User: The target is a DUF4288 domain-containing protein from Pseudomonadota.

Target sequence: MPLEQHIYEFSLYNSEVRDLIQAGERHNQLDDGWADQRYIQVRAQDEAKAKTEIERRYPERKGYVYSSVIKFDD

Starting nanobody, numbered sequentially along the chain: EVQLAESGGGLVEPGGSLRLSCAASGRTSSIDLMGWGRQAPGKQRELVATIKRDGSALYVDSVKGRFTISRDNAKNTVYLQMNSLKPEDTAVYYCNAATEVAPGEYTRSWGQGTQVTVSS

Expert: Every structure and binding outcome here is predicted rather than measured.

User: In the binder's CDR3, R108 forms a salt bridge with target E9 and rests against target Y39. What does R108L do?

Expert: This variant is predicted to bind far worse than the starting design, which remains the current lead. No reliable pose emerges. Leucine cannot pair with a carboxylate, so losing the bridge to E9 is a likely cause.

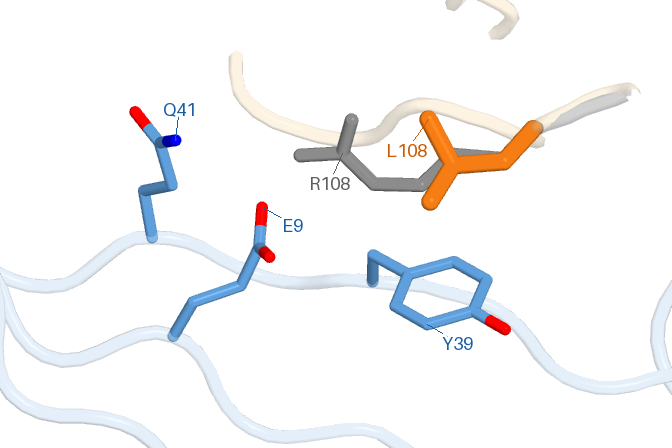
R108L laid onto the earlier design's pose, with the old side chain in gray, the new one in orange, and target E9, Y39 and Q41 in blue. In every panel, a dashed line is a polar contact in that particular model; the text goes by what most predictions agree on, which may be fewer bonds.

User: Binder E105, also in CDR3, lies against target R38 and I40, with a salt bridge to R38 and a hydrogen bond to the target's Y58. How does E105S fare?

Expert: It is predicted to bind better and becomes the current lead. Serine only grazes target R38, Y39 and I40, so the contacts don't explain the gain. Perhaps confining a long, charged side chain here costs more than its interactions repay.

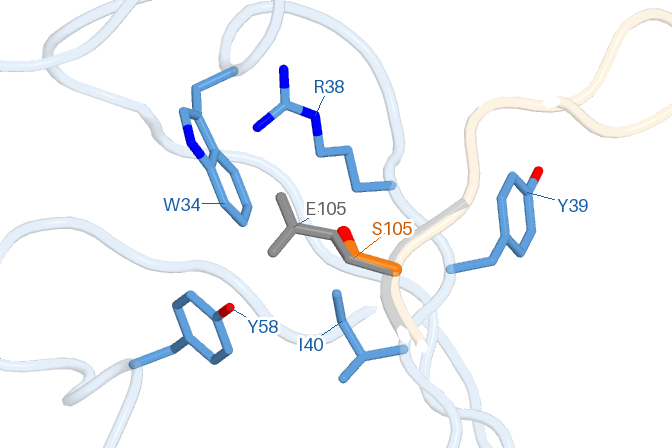
E105S beside target W34, R38, Y39, I40 and Y58.

User: The binder's own L58, in CDR2, sits against target I7, F72 and D74. What about L58E?

Expert: Predicted binding is far worse than for the current lead, and the binder has no dependable placement. Glutamate probably suits neither the nonpolar surface of I7 and F72 nor the negative charge of D74.

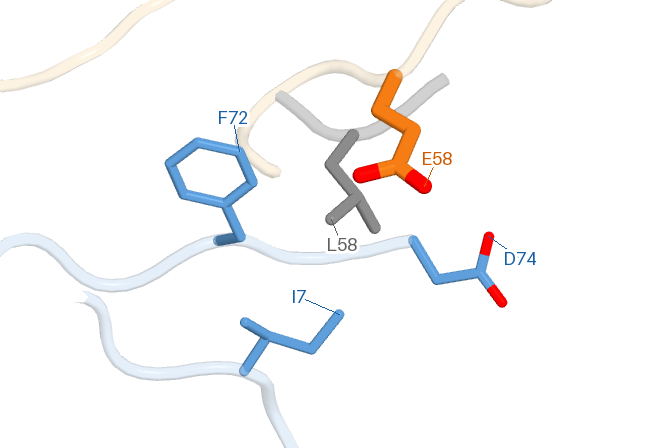
L58E with target I7, F72 and D74.

User: What happens with R108K, at the binder position that meets target E9 and Y39?

Expert: The variant is predicted to bind worse. Lysine keeps both the salt bridge and the contact with Y39, but in the framework, binder V60 loses touch with target F72, and binder K64 no longer leans on target D73. Charge alone seems insufficient, and arginine's flat guanidinium group may seat the binder more favorably.

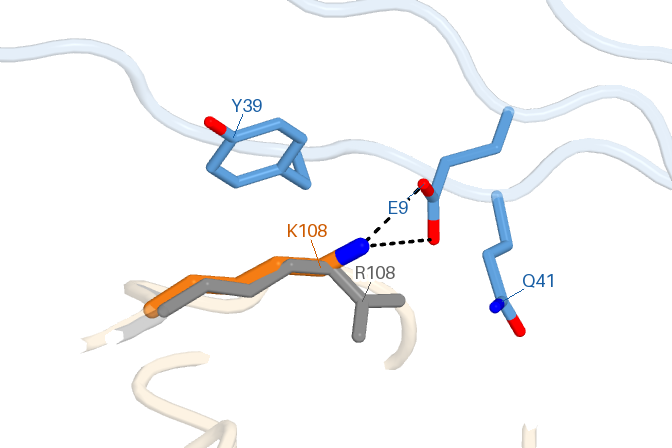
R108K near target E9, Y39 and Q41.

User: And R108Y, replacing that same partner of target E9 and Y39?

Expert: With tyrosine, the design is predicted to bind much worse than the current lead. Its pose is too uncertain to read contacts from. An aromatic ring could in principle lie against Y39, but it offers E9 no positive charge, which may be the problem.

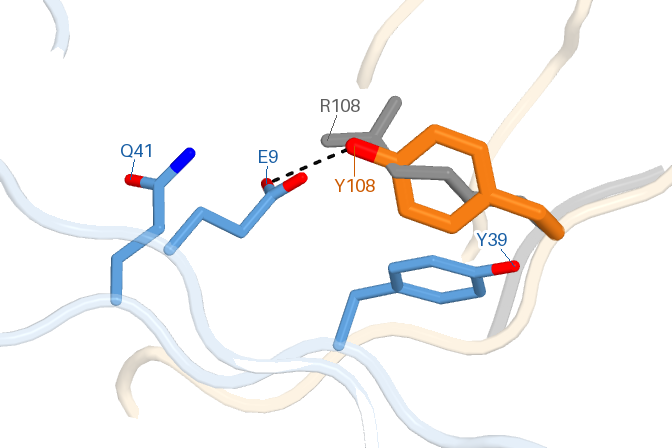
R108Y alongside target E9, Y39 and Q41.

User: L58I changes the binder leucine that touches target I7, F72 and D74. What is the result?

Expert: It is predicted to bind far worse. Isoleucine contacts target F72 and D73, leaving I7 and D74. Target D73 also loses its backbone hydrogen bond with binder Y59 and its contact with binder K64. Isoleucine is as large and nonpolar as leucine but branches closer to the backbone, so shape appears to matter here.

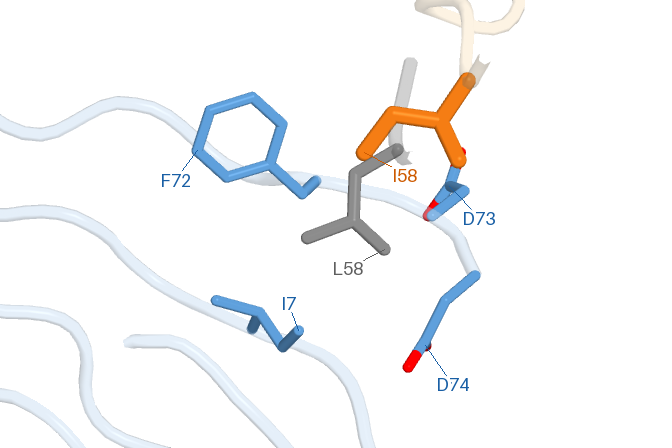
L58I with target I7, F72, D73 and D74.

User: How does L58P do in that same spot against target I7, F72 and D74?

Expert: This one is predicted to bind worse, so L58 stays. Proline only brushes target F72, D73 and D74, and binder K64 again slips off D73. The short ring probably lacks leucine's reach. The backbone bond from binder Y59 is not lost, which may be why the setback is smaller than with isoleucine.

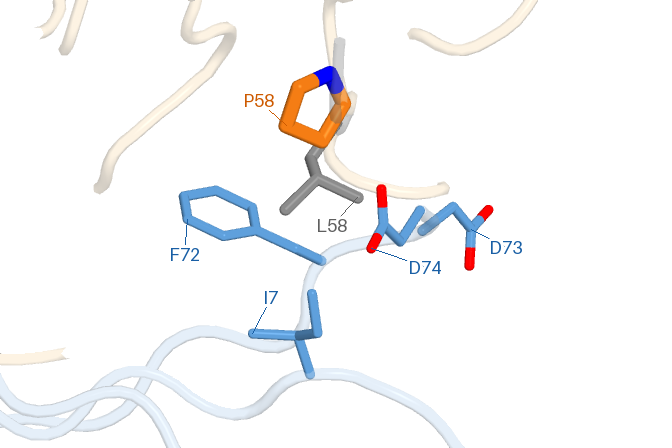
L58P beside target I7, F72, D73 and D74.

User: What if R108N puts an amide where the binder's arginine meets target E9 and Y39?

Expert: The prediction is for far worse binding, with no trustworthy arrangement of the complex. Asparagine is neutral and much shorter, so it presumably cannot stand in for the salt bridge.

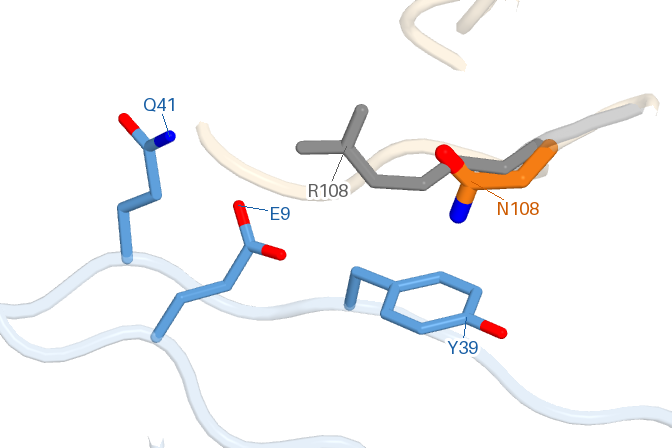
R108N laid onto the earlier design's pose, with target E9, Y39 and Q41.

User: Binder G104, in CDR3, makes a backbone-to-backbone hydrogen bond with target Q41. What does G104N do?

Expert: It is predicted to bind better, so the current lead now carries E105S and G104N. The backbone bond persists, and asparagine also settles against Q41. That added contact may help, and asparagine tolerates many of the turn conformations that glycine adopts.

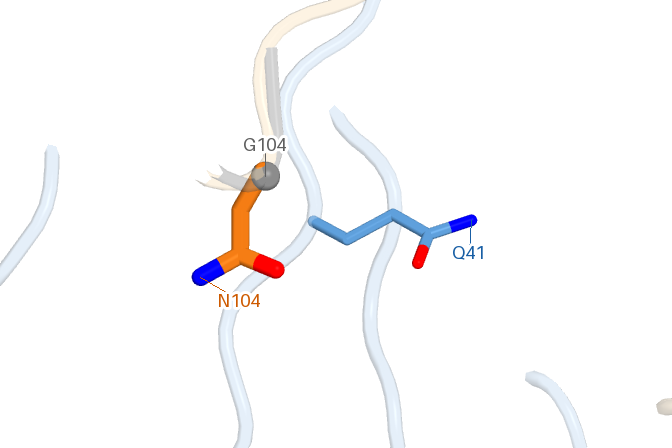
G104N next to target Q41.

User: In this current lead, binder R108 still pairs with target E9 and touches target Y39. How does R108N fare here?

Expert: Once more it is predicted to bind far worse, and no convincing pose is found. The gain at binder position 104 apparently cannot make up for the missing arginine.

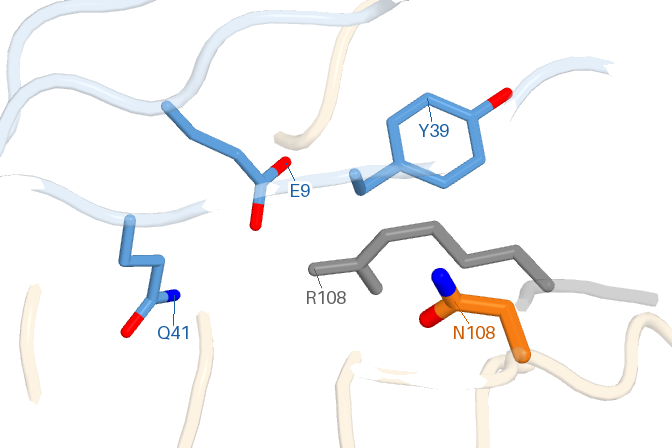
R108N with target E9, Y39 and Q41.

User: Binder S105 makes only glancing contact with target R38, Y39 and I40. What about S105F?

Expert: That variant is predicted to bind much worse. Phenylalanine presses against target W34, R38 and I40, while binder V101 loses its contact with R38. The ring may crowd CDR3 out of its preferred position. Both glutamate and phenylalanine touch the target more than serine does and fare worse, which suggests that a small residue belongs here.

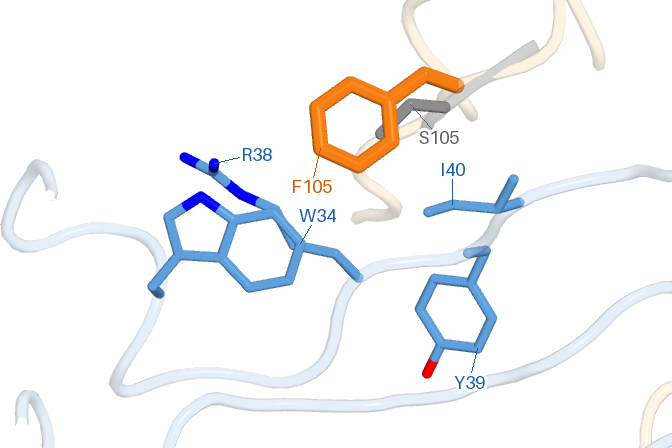
S105F among target W34, R38, Y39 and I40.

User: Binder A98, in CDR3, has no consistent contact with the target. What comes of A98G?

Expert: The design is predicted to bind better, and A98G joins E105S and G104N in the current lead. Glycine makes no lasting contact either, so the interface offers no direct explanation. Extra backbone freedom might help the loop settle.

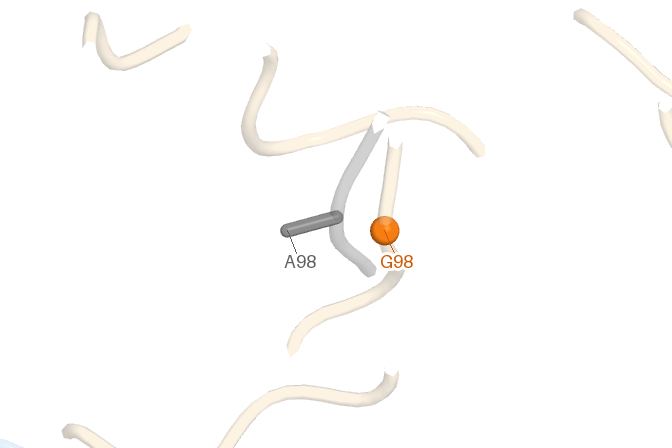
A98G, with no target residue close enough to be drawn.

User: What does R108I do in place of the binder arginine that engages target E9 and Y39?

Expert: It is predicted to bind worse than the current lead. The binder takes a different pose, in which I108 makes a backbone-to-backbone hydrogen bond with target Y39 and lies against target Q41. The bridge to E9 is gone, and the shift suggests that arginine helps hold CDR3 in register along the target's strand.

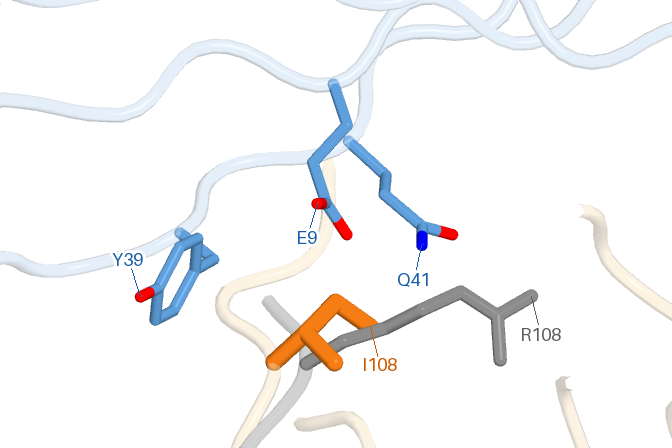
R108I with the old binder laid onto the new pose, showing target E9, Y39 and Q41.

User: Binder Y59, in CDR2, hydrogen-bonds through its backbone to the backbone of target D73. How does Y59L compare?

Expert: Predicted binding is about the same, and the current lead keeps Y59. Leucine makes the same bond, so the main chain probably matters more here than the side chain.

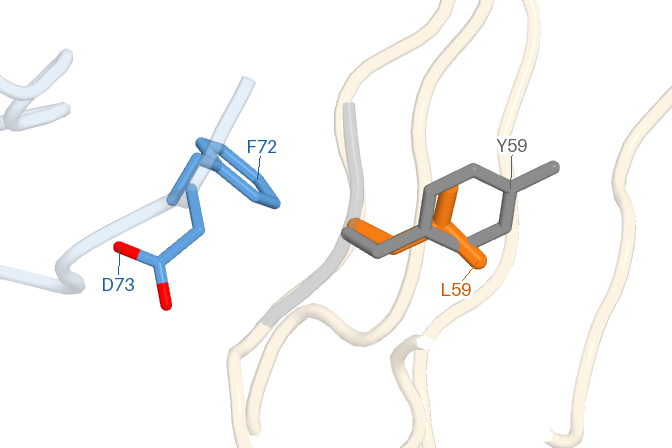
Y59L near target F72 and D73.

User: Binder K52, in CDR2, just skims target Q41. What happens with K52R?

Expert: The variant is predicted to bind worse, so K52 stays. Arginine keeps the charge and has similarly faint contact with Q41, which leaves the result unexplained.

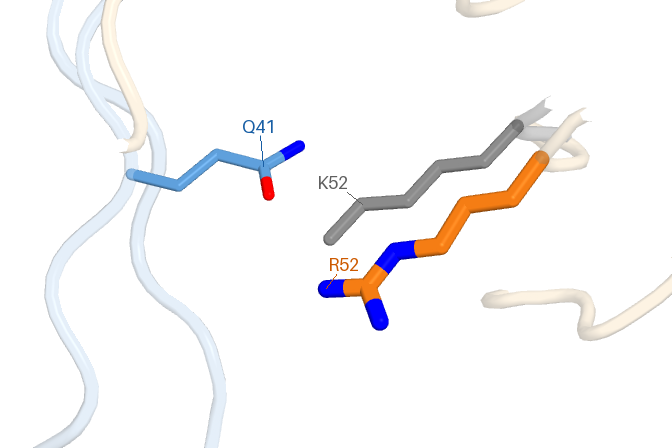
K52R beside target Q41.

User: Binder N104 rests against target Q41 and shares a backbone hydrogen bond with it. What about N104V?

Expert: With valine, the design is predicted to bind far worse than the current lead. Both interactions with Q41 remain, so the contacts don't account for the drop. A plausible reason is that beta-branched valine resists a turn geometry that glycine and asparagine both allow.

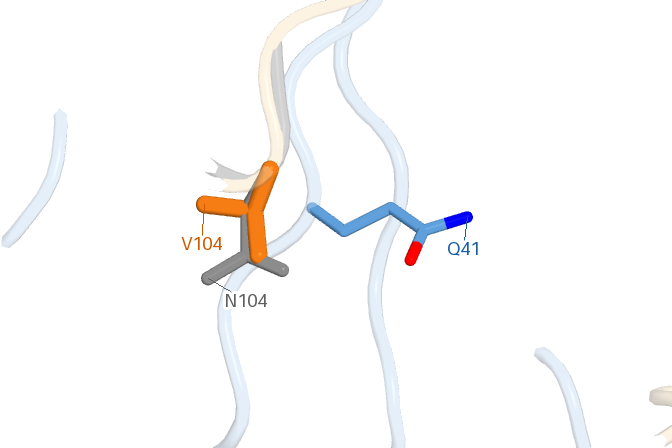
N104V with target Q41.

User: Which design is best overall?

Expert: It is the one carrying A98G, G104N and E105S. It is predicted to bind far better than the starting nanobody, and its interface is modelled with confidence.

Final sequence: EVQLAESGGGLVEPGGSLRLSCAASGRTSSIDLMGWGRQAPGKQRELVATIKRDGSALYVDSVKGRFTISRDNAKNTVYLQMNSLKPEDTAVYYCNAGTEVAPNSYTRSWGQGTQVTVSS

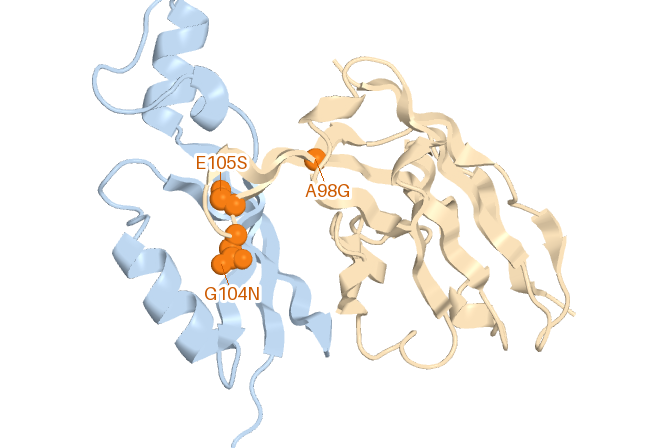
The whole final complex, with the target in pale blue, the binder in pale orange, and side chains that differ from the start as orange spheres.

User: What does this target want from a binder?

Expert: The predictions favor a binder that holds two patches. At one, CDR3 runs along a target strand, with backbone hydrogen bonds from binder N104 to target Q41 and from binder Y106 to target Y39, while binder V101 touches target R38. Binder position 108 favors arginine, which pairs with target E9 and lies against Y39. Lysine and isoleucine are predicted to bind worse there, and leucine, tyrosine and asparagine far worse.

At the other patch, binder L47, T50, L58 and V60 gather around target F72, while the backbone of binder Y59 bonds to target D73 and binder K64 reaches target D73 and D74. Binder position 58 favors leucine's nonpolar character and particular shape over glutamate, isoleucine or proline, whereas position 59 accepts either tyrosine or leucine.

Around these anchors, the predictions favor glycine at binder position 98, asparagine at 104 and a small residue such as serine at 105. They argue against arginine at 52, valine at 104 and a bulky side chain at 105, even when it adds contact with the target.